# Side-chain requirements for a minibinder against a Burkholderiaceae ester cyclase

The target is an ester cyclase from Burkholderiaceae, possibly a single domain of the protein.

Target sequence: MEHLHEMPHSPQRRLIVDFYRAIAAHDIELLRTVVSRDWQYIPAISNDQFGPDQLIPAFKRLASGLRKMKIDLLDVLVSDDRVAVRASVSGTQIGPIIGVAATSKPIKFAVHAFHEVKNGKIMRTWHLEDWLSVLQQIGRTP

Starting binder sequence: MKIKDFTFEELVEKIKELFKEEGDDVSDDILEDLVIFASNNPDLYNPDGDIDELFELFKVILGRR

Predicted complex (target, then binder):
Amino acid sequence: MEHLHEMPHSPQRRLIVDFYRAIAAHDIELLRTVVSRDWQYIPAISNDQFGPDQLIPAFKRLASGLRKMKIDLLDVLVSDDRVAVRASVSGTQIGPIIGVAATSKPIKFAVHAFHEVKNGKIMRTWHLEDWLSVLQQIGRTP
Amino acid sequence: MKIKDFTFEELVEKIKELFKEEGDDVSDDILEDLVIFASNNPDLYNPDGDIDELFELFKVILGRR
């Protein structure tokens, strides 16, 4: 049997686990440590990319709006310098999220991402998040 | 003009201007979050779409007219 699967305790896996832990725990220092200064966050549909200076404050604002924010890593798959993640984000909306005032409603949404790891840091992230479902859950369906 | 014709910064500024023309001063943080997070969802964000359509979407999300 060849080594076609993720190795236990891979540095790439630990780095990605720390990335999601930092977001859920509001740990901005850890978050800045695990991503490259040249980190490129690439949303699923946009031709744009964002760096840490745009994304870290945005994650902080999101986390501040959710009580008991939890990110469940459902699958973490490592292949060379790539890490694929299937995750579920949950929490209770106790503050503003993307400008929508607190609804006190529980929310839960899917995140699918691919990460590129380079020089021990996350260099690139391709991200898809189910924000339409969030809007439906908080009563702001377009 | 198409959404894809703007950089992120240009898009935020243009949508802020559109809100101001209607007497509404939406903070940069809110507009930045809306653009960033909506672009993660193909049902909310169409780069080939008109910026006025994105502006109308943001008004619905924010509960504004």

All structures, and all gains, losses and neutral effects, are computed estimates rather than measurements.

## I30->K/I36->V

Provided I30->K/I36->V is present, the binder's hold on the target is predicted to loosen sharply. In the template, the best design so far, I30 rests against target G99, and I36 against target F50 and L55. Lysine brings charge to the first contact and valine shortens the second, so either could weaken nonpolar packing. The mutant cannot be placed reliably on the target and is discarded.

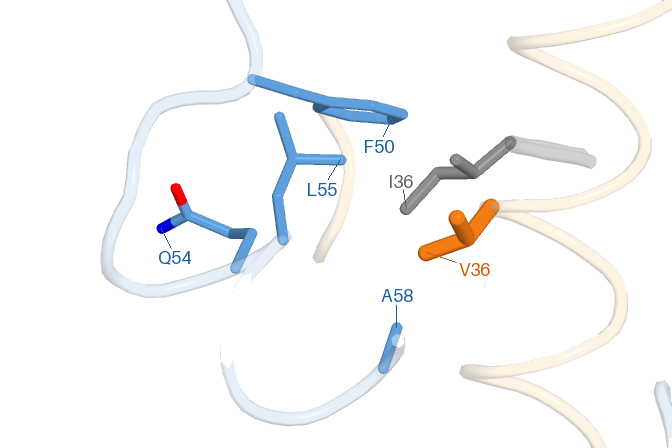
I36->V near target F50, Q54, L55 and A58, with the old side chain in gray, the new one in orange and target residues in blue. Each close-up shows one of several predicted models, with close polar atoms joined by dashes; the text counts only contacts that most of the models share.

## F6->E/N41->G/Y45->I/L62->P

If F6->E/N41->G/Y45->I/L62->P goes ahead, the template is expected to remain by far the better binder. Binder N41 hydrogen-bonds to target D130 and the backbone of E129, which glycine has no side chain to do. Binder F6, Y45 and L62 lie by target D48, S46 and G99, respectively, and proline at 62 may distort the third helix. With no dependable model of the complex, the cause remains open.

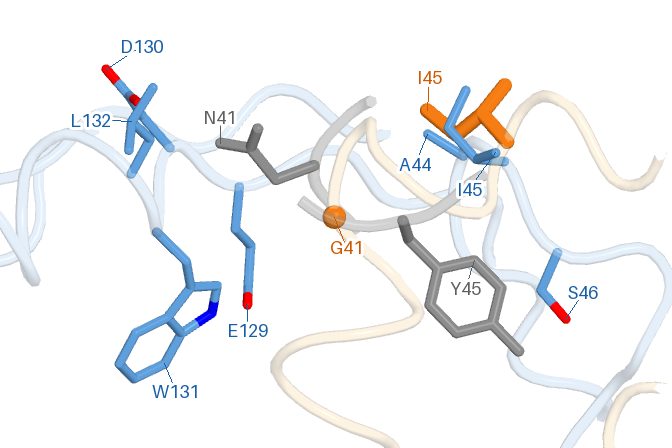
N41->G and Y45->I, overlaid on the template's pose, near target I45, S46 and E129 to L132.

## L57->M/I61->D

If L57->M/I61->D is made, the binder is predicted to bind much worse. Both positions lie in the third helix, where L57 meets target P142, while I61 meets target L135 and forms a backbone hydrogen bond with R140. The new binding mode is uncertain. Placing aspartate against a leucine is the likelier problem, although methionine is not tested separately.

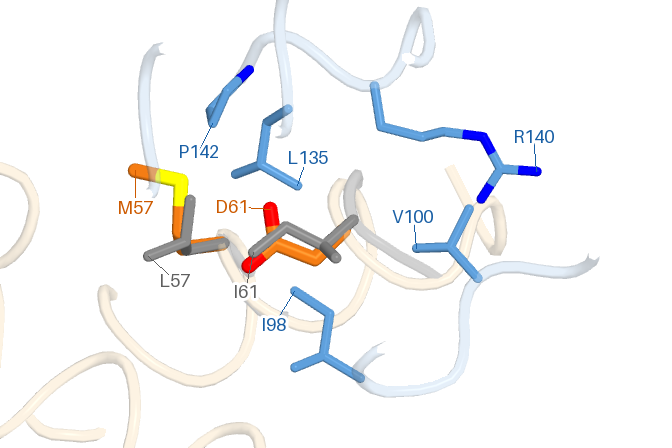
L57->M and I61->D, overlaid on the template's pose, near target L135, R140 and P142.

## F8->Q/N40->S

After F8->Q/N40->S, the binder is predicted to bind about as before, and the template is retained. In the first helix, Q8 preserves phenylalanine's contact with target F50 and backbone hydrogen bond to target D48. At the end of the second helix, N40 hydrogen-bonds to target Y41 and the E129 backbone, whereas the shorter S40 only grazes the surface. Binder N41 also loses its bond to target D130. These losses do not account for the neutral result.

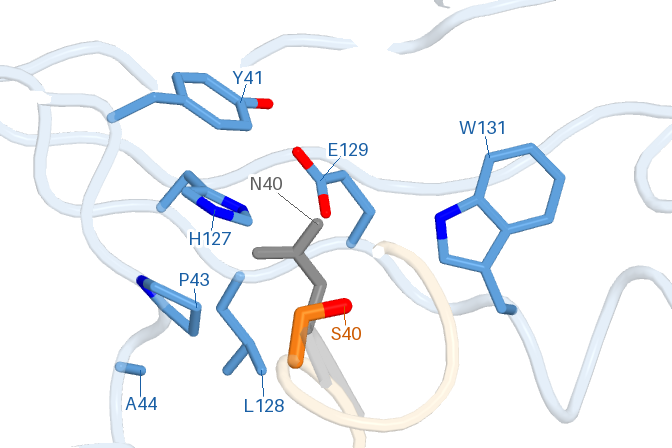
N40->S near target Y41, P43, H127, L128 and E129.

## T7->N/F8->L/N41->D/D48->E

Provided T7->N/F8->L/N41->D/D48->E is present, the predicted hold weakens greatly. In the template, binder T7 and D48 contribute little or no contact, F8 lies on target F50, and N41 bonds to target E129 and D130. Aspartate at 41 introduces negative charge beside those acidic residues, but without a reliable pose no single substitution can be blamed. The mutant is set aside.

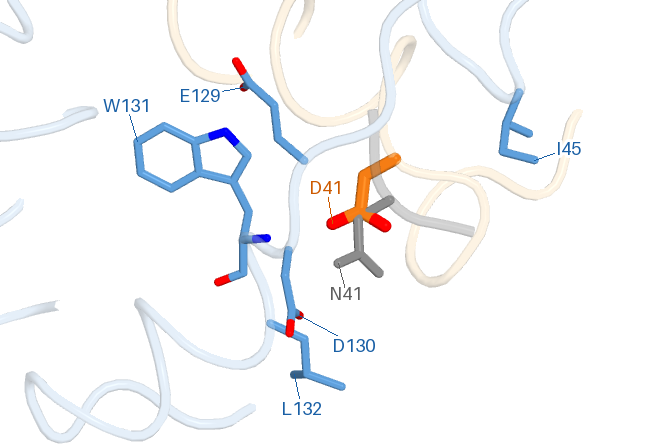
N41->D, overlaid on the template's pose, near target E129, D130, W131 and L132.

## F8->L/A38->I

If F8->L/A38->I goes ahead, the template is predicted to be outperformed. L8 gives up the backbone hydrogen bond to target D48 but lies along target D48, Q49 and F50. In the second helix, I38 reaches target W131, which alanine does not steadily contact. Binder F37 gains a backbone hydrogen bond to W131, while binder N40 loses its bonds to target Y41 and E129. Added nonpolar contact plausibly outweighs these losses, and both substitutions enter the template.

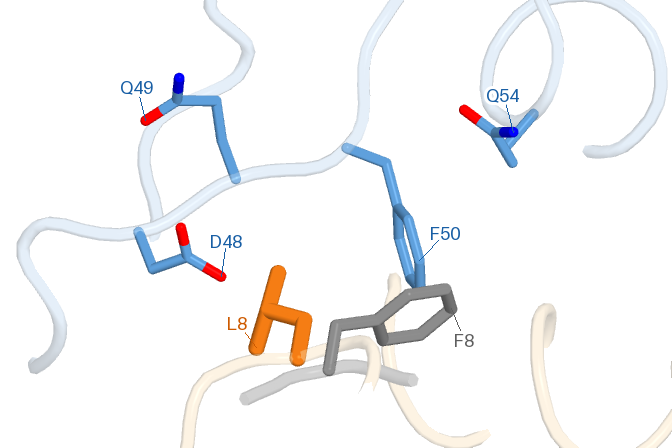
F8->L near target D48, Q49, F50 and Q54.

## I36->L/L44->Y

If I36->L/L44->Y is made, much poorer binding is expected. Binder I36 fits against target Y41, F50 and L55, and the loop residue L44 against target L132, L135 and P142. Leucine changes the branching at one site and tyrosine adds bulk at the other. The mutant has no trustworthy pose, but its decline suggests that shape matters as well as hydrophobicity.

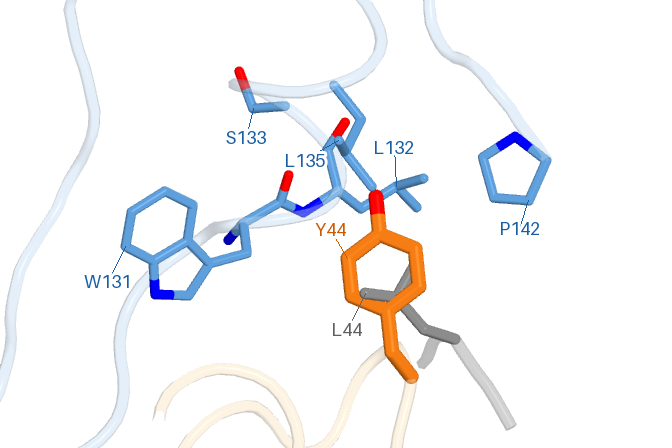
L44->Y, overlaid on the template's pose, near target W131, L132, L135 and P142.

## L8->N/D29->E/L62->H/G63->Y

After L8->N/D29->E/L62->H/G63->Y, the binder likely binds far more loosely, and its modelled position is unreliable. Polar residues replace binder L8, beside target F50, and binder L62, beside target G99. Glutamate lengthens the side chain that forms a salt bridge with target R61, and tyrosine replaces a flexible glycine near target R140. Since glutamine is tolerated at position 8 in an earlier mutant, polarity there is an insufficient explanation.

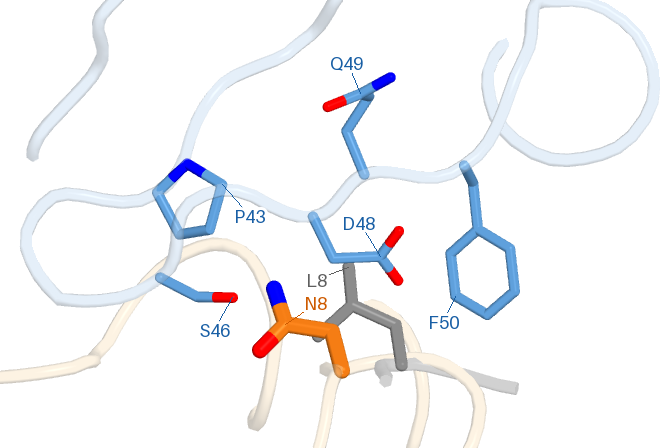
L8->N, overlaid on the template's pose, near target D48, Q49 and F50.

## L8->V/L34->T

Provided L8->V/L34->T is present, the binder's hold is predicted to slacken considerably. Valine has less reach toward target D48, Q49 and F50, and threonine puts a hydroxyl where binder L34 meets target I98. Both new residues are also β-branched, which is less favorable in helices. These explanations are tentative because no dependable complex emerges.

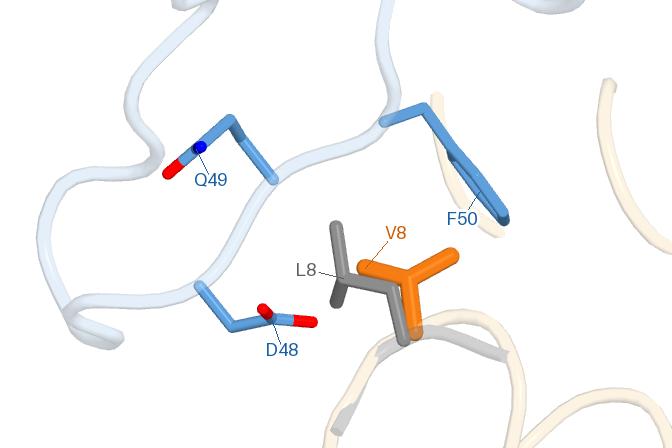
L8->V, overlaid on the template's pose, near target D48, Q49 and F50.

## T7->H/V12->W/I30->Y/N40->Y

If T7->H/V12->W/I30->Y/N40->Y goes ahead, the template is expected to stay well ahead. Each substitution installs a larger, aromatic side chain. Binder T7, V12 and I30 border target D48, F50 and G99, respectively, while N40 sits against target P43 and bonds to the H127 backbone. Crowding is plausible, though the uncertain pose cannot locate it.

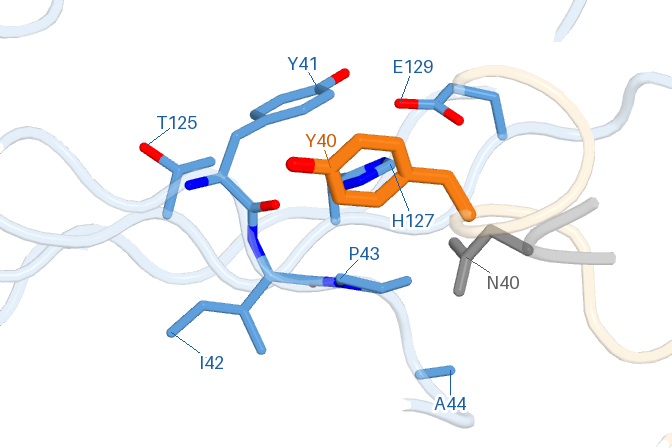
N40->Y, overlaid on the template's pose, near target Y41, P43, H127 and E129.

## V12->D/D33->E

If V12->D/D33->E is made, the binder is predicted to bind far less well. Binder D33, in the second helix, forms a salt bridge with target R61 and touches I98, and glutamate keeps that charge but alters its reach. V12 only brushes target F50, so aspartate there might instead destabilize the binder's first helix. No reliable pose distinguishes these possibilities.

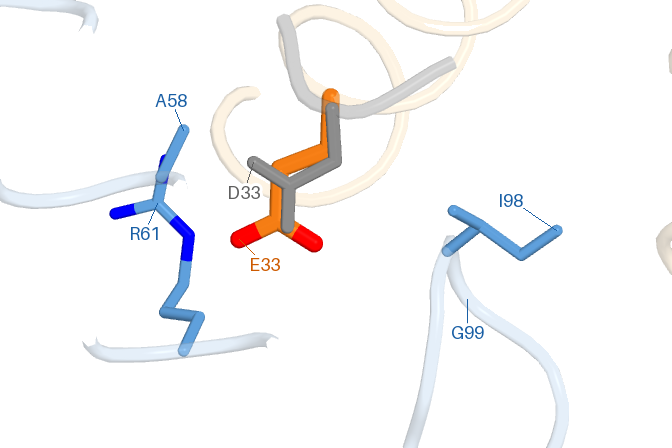
D33->E, overlaid on the template's pose, near target A58, R61, I98 and G99.

## N40->S/N41->D

After N40->S/N41->D, the binder is predicted to bind much more tightly, and the mutant becomes the template. S40 trades asparagine's contact with target P43 for a close approach to target E129, restoring the backbone-to-backbone hydrogen bond there while also bonding to H127. Whereas N41 only skims the target in the outgoing template, D41 hydrogen-bonds to the backbone of target W131 and L132.

A carboxylate is a good acceptor for backbone amides, which may outweigh repulsion from nearby target D130. Each substitution appears earlier in a mutant with no gain, so the benefit seems to depend on their pairing or on the surrounding sequence.

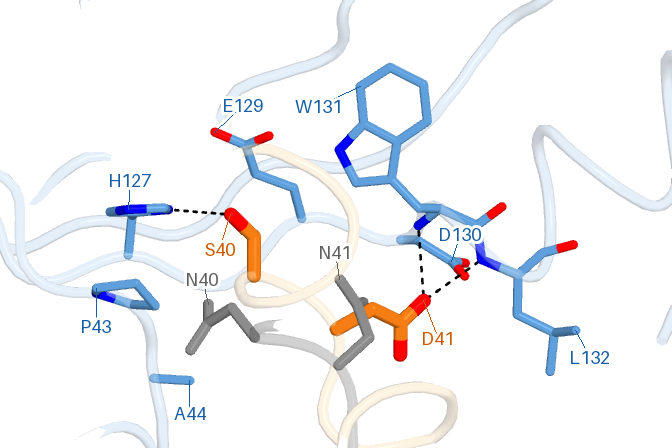
N40->S and N41->D near target H127, E129, D130, W131 and L132.

## D41->A/L44->A

Provided D41->A/L44->A is present, the predicted hold loosens markedly, and the template stands. A41 still touches target W131 but loses the hydrogen bonds to the target backbone. A44 retains only target L132 from the W131, L132 and L135 patch that leucine covers. Removing the like charge beside target D130 evidently does not compensate for the combined loss.

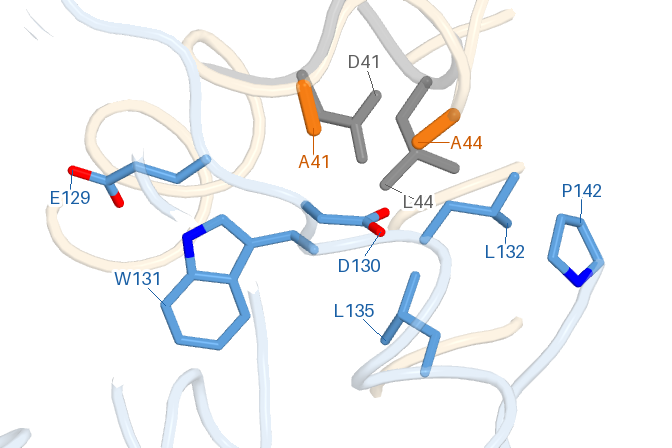
D41->A and L44->A near target D130, W131, L132 and L135.

## T7->N/L11->K/D48->E/G49->M

If T7->N/L11->K/D48->E/G49->M goes ahead, the template is expected to be surpassed. In the first helix, K11 forms a salt bridge with target D48, where leucine makes no steady contact. Binder positions 7, 48 and 49 make no lasting target contact before or after. Binder Y45 also gains a hydrogen bond to target D48, and binder I38 regains contact with target W131.

The salt bridge is an attractive explanation, although it is not isolated, and all four substitutions are carried forward. The template now contains every substitution of the discarded T7->N/F8->L/N41->D/D48->E mutant, which illustrates how strongly outcomes depend on context.

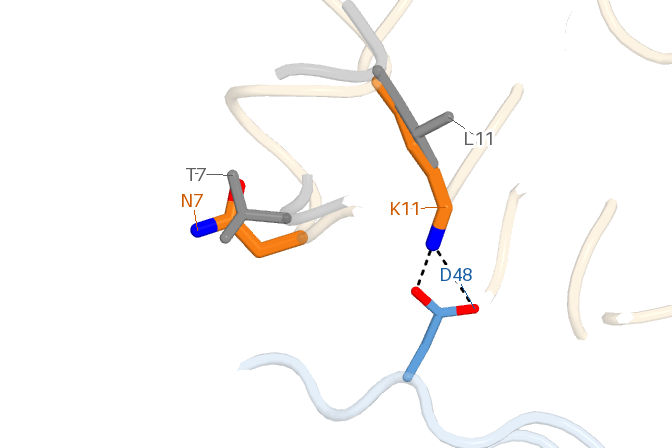
L11->K and T7->N near target D48.

## F37->D/Y45->I

If F37->D/Y45->I is made, predicted binding falls steeply, and the template is kept. Binder F37 occupies a hydrophobic pocket formed by target A58, F59, L62, I98 and W131. Aspartate retains I98 and W131, including the backbone hydrogen bond, but leaves the rest and brings negative charge near target E129. Isoleucine at binder position 45 exchanges the hydrogen bond to target D48 for contact with target I45. The vacated pocket is probably the larger cost, though both mutants carrying Y45->I fare poorly.

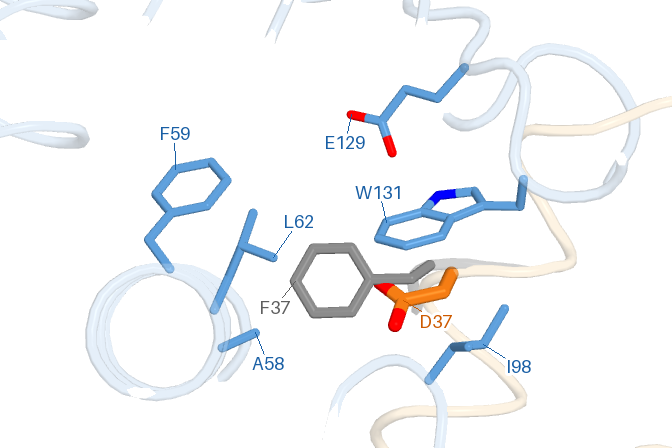
F37->D near target A58, F59, L62, I98, E129 and W131.

## K11->L/D33->L

After K11->L/D33->L, the binder is expected to bind far more weakly, and it cannot be positioned with confidence. Leucine can maintain neither the salt bridge from binder K11 to target D48 nor that from binder D33 to target R61. Earlier templates adopt a defined pose with L11, which points toward D33 as the more sensitive position without proving it.

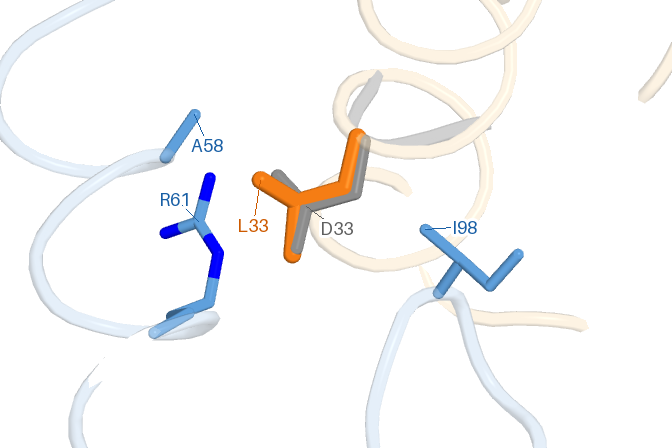
D33->L, overlaid on the template's pose, near target A58, R61 and I98.

## The resulting design

The best design combines F8->L/A38->I, N40->S/N41->D and T7->N/L11->K/D48->E/G49->M. It is predicted to bind far better than the starting binder, with a confidently modelled interface.

Final binder sequence: MKIKDFNLEEKVEKIKELFKEEGDDVSDDILEDLVIFISSDPDLYNPEMDIDELFELFKVILGRR

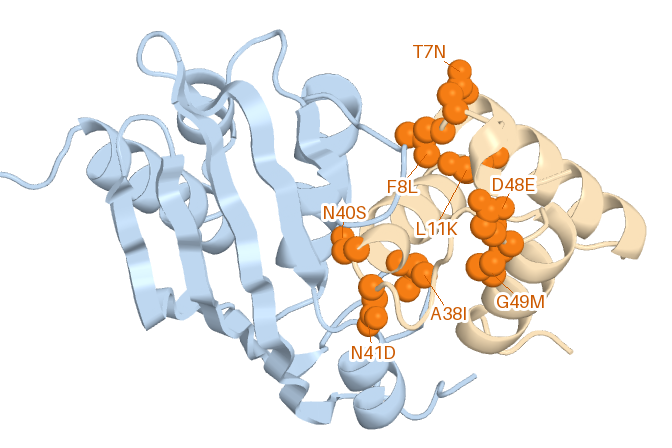
The final complex, with the target in pale blue, the binder in pale orange and side chains that differ from the start as orange spheres.

## What the target wants from a binder

The predictions favor a hydrophobic face on the binder's second helix, centered on F37 in the pocket between target F59, L62, I98 and W131. Around it, binder L8 and I36 cover target F50, L34 meets target I98, and I38 and L44 meet target W131. Aliphatic side chains at binder positions 30, 57, 61 and 62 extend this surface over target G99, L135 and P142.

The favored polar contacts are a small hydroxyl-bearing residue at binder position 40 for target H127, together with aspartate at 41 for the backbone of target W131 and L132. Aspartates at binder positions 29 and 33 complement target R61, while lysine at 11 and tyrosine at 45 engage target D48.

The predictions disfavor charge at nonpolar binder positions 30, 37 and 61, truncation at 41 and 44, and aromatic bulk at 40 or 44. Even conservative changes at 33 and 36 appear only in poorly performing mutants. Because every substitution is tested alongside others, these preferences are best supported in the combinations described here.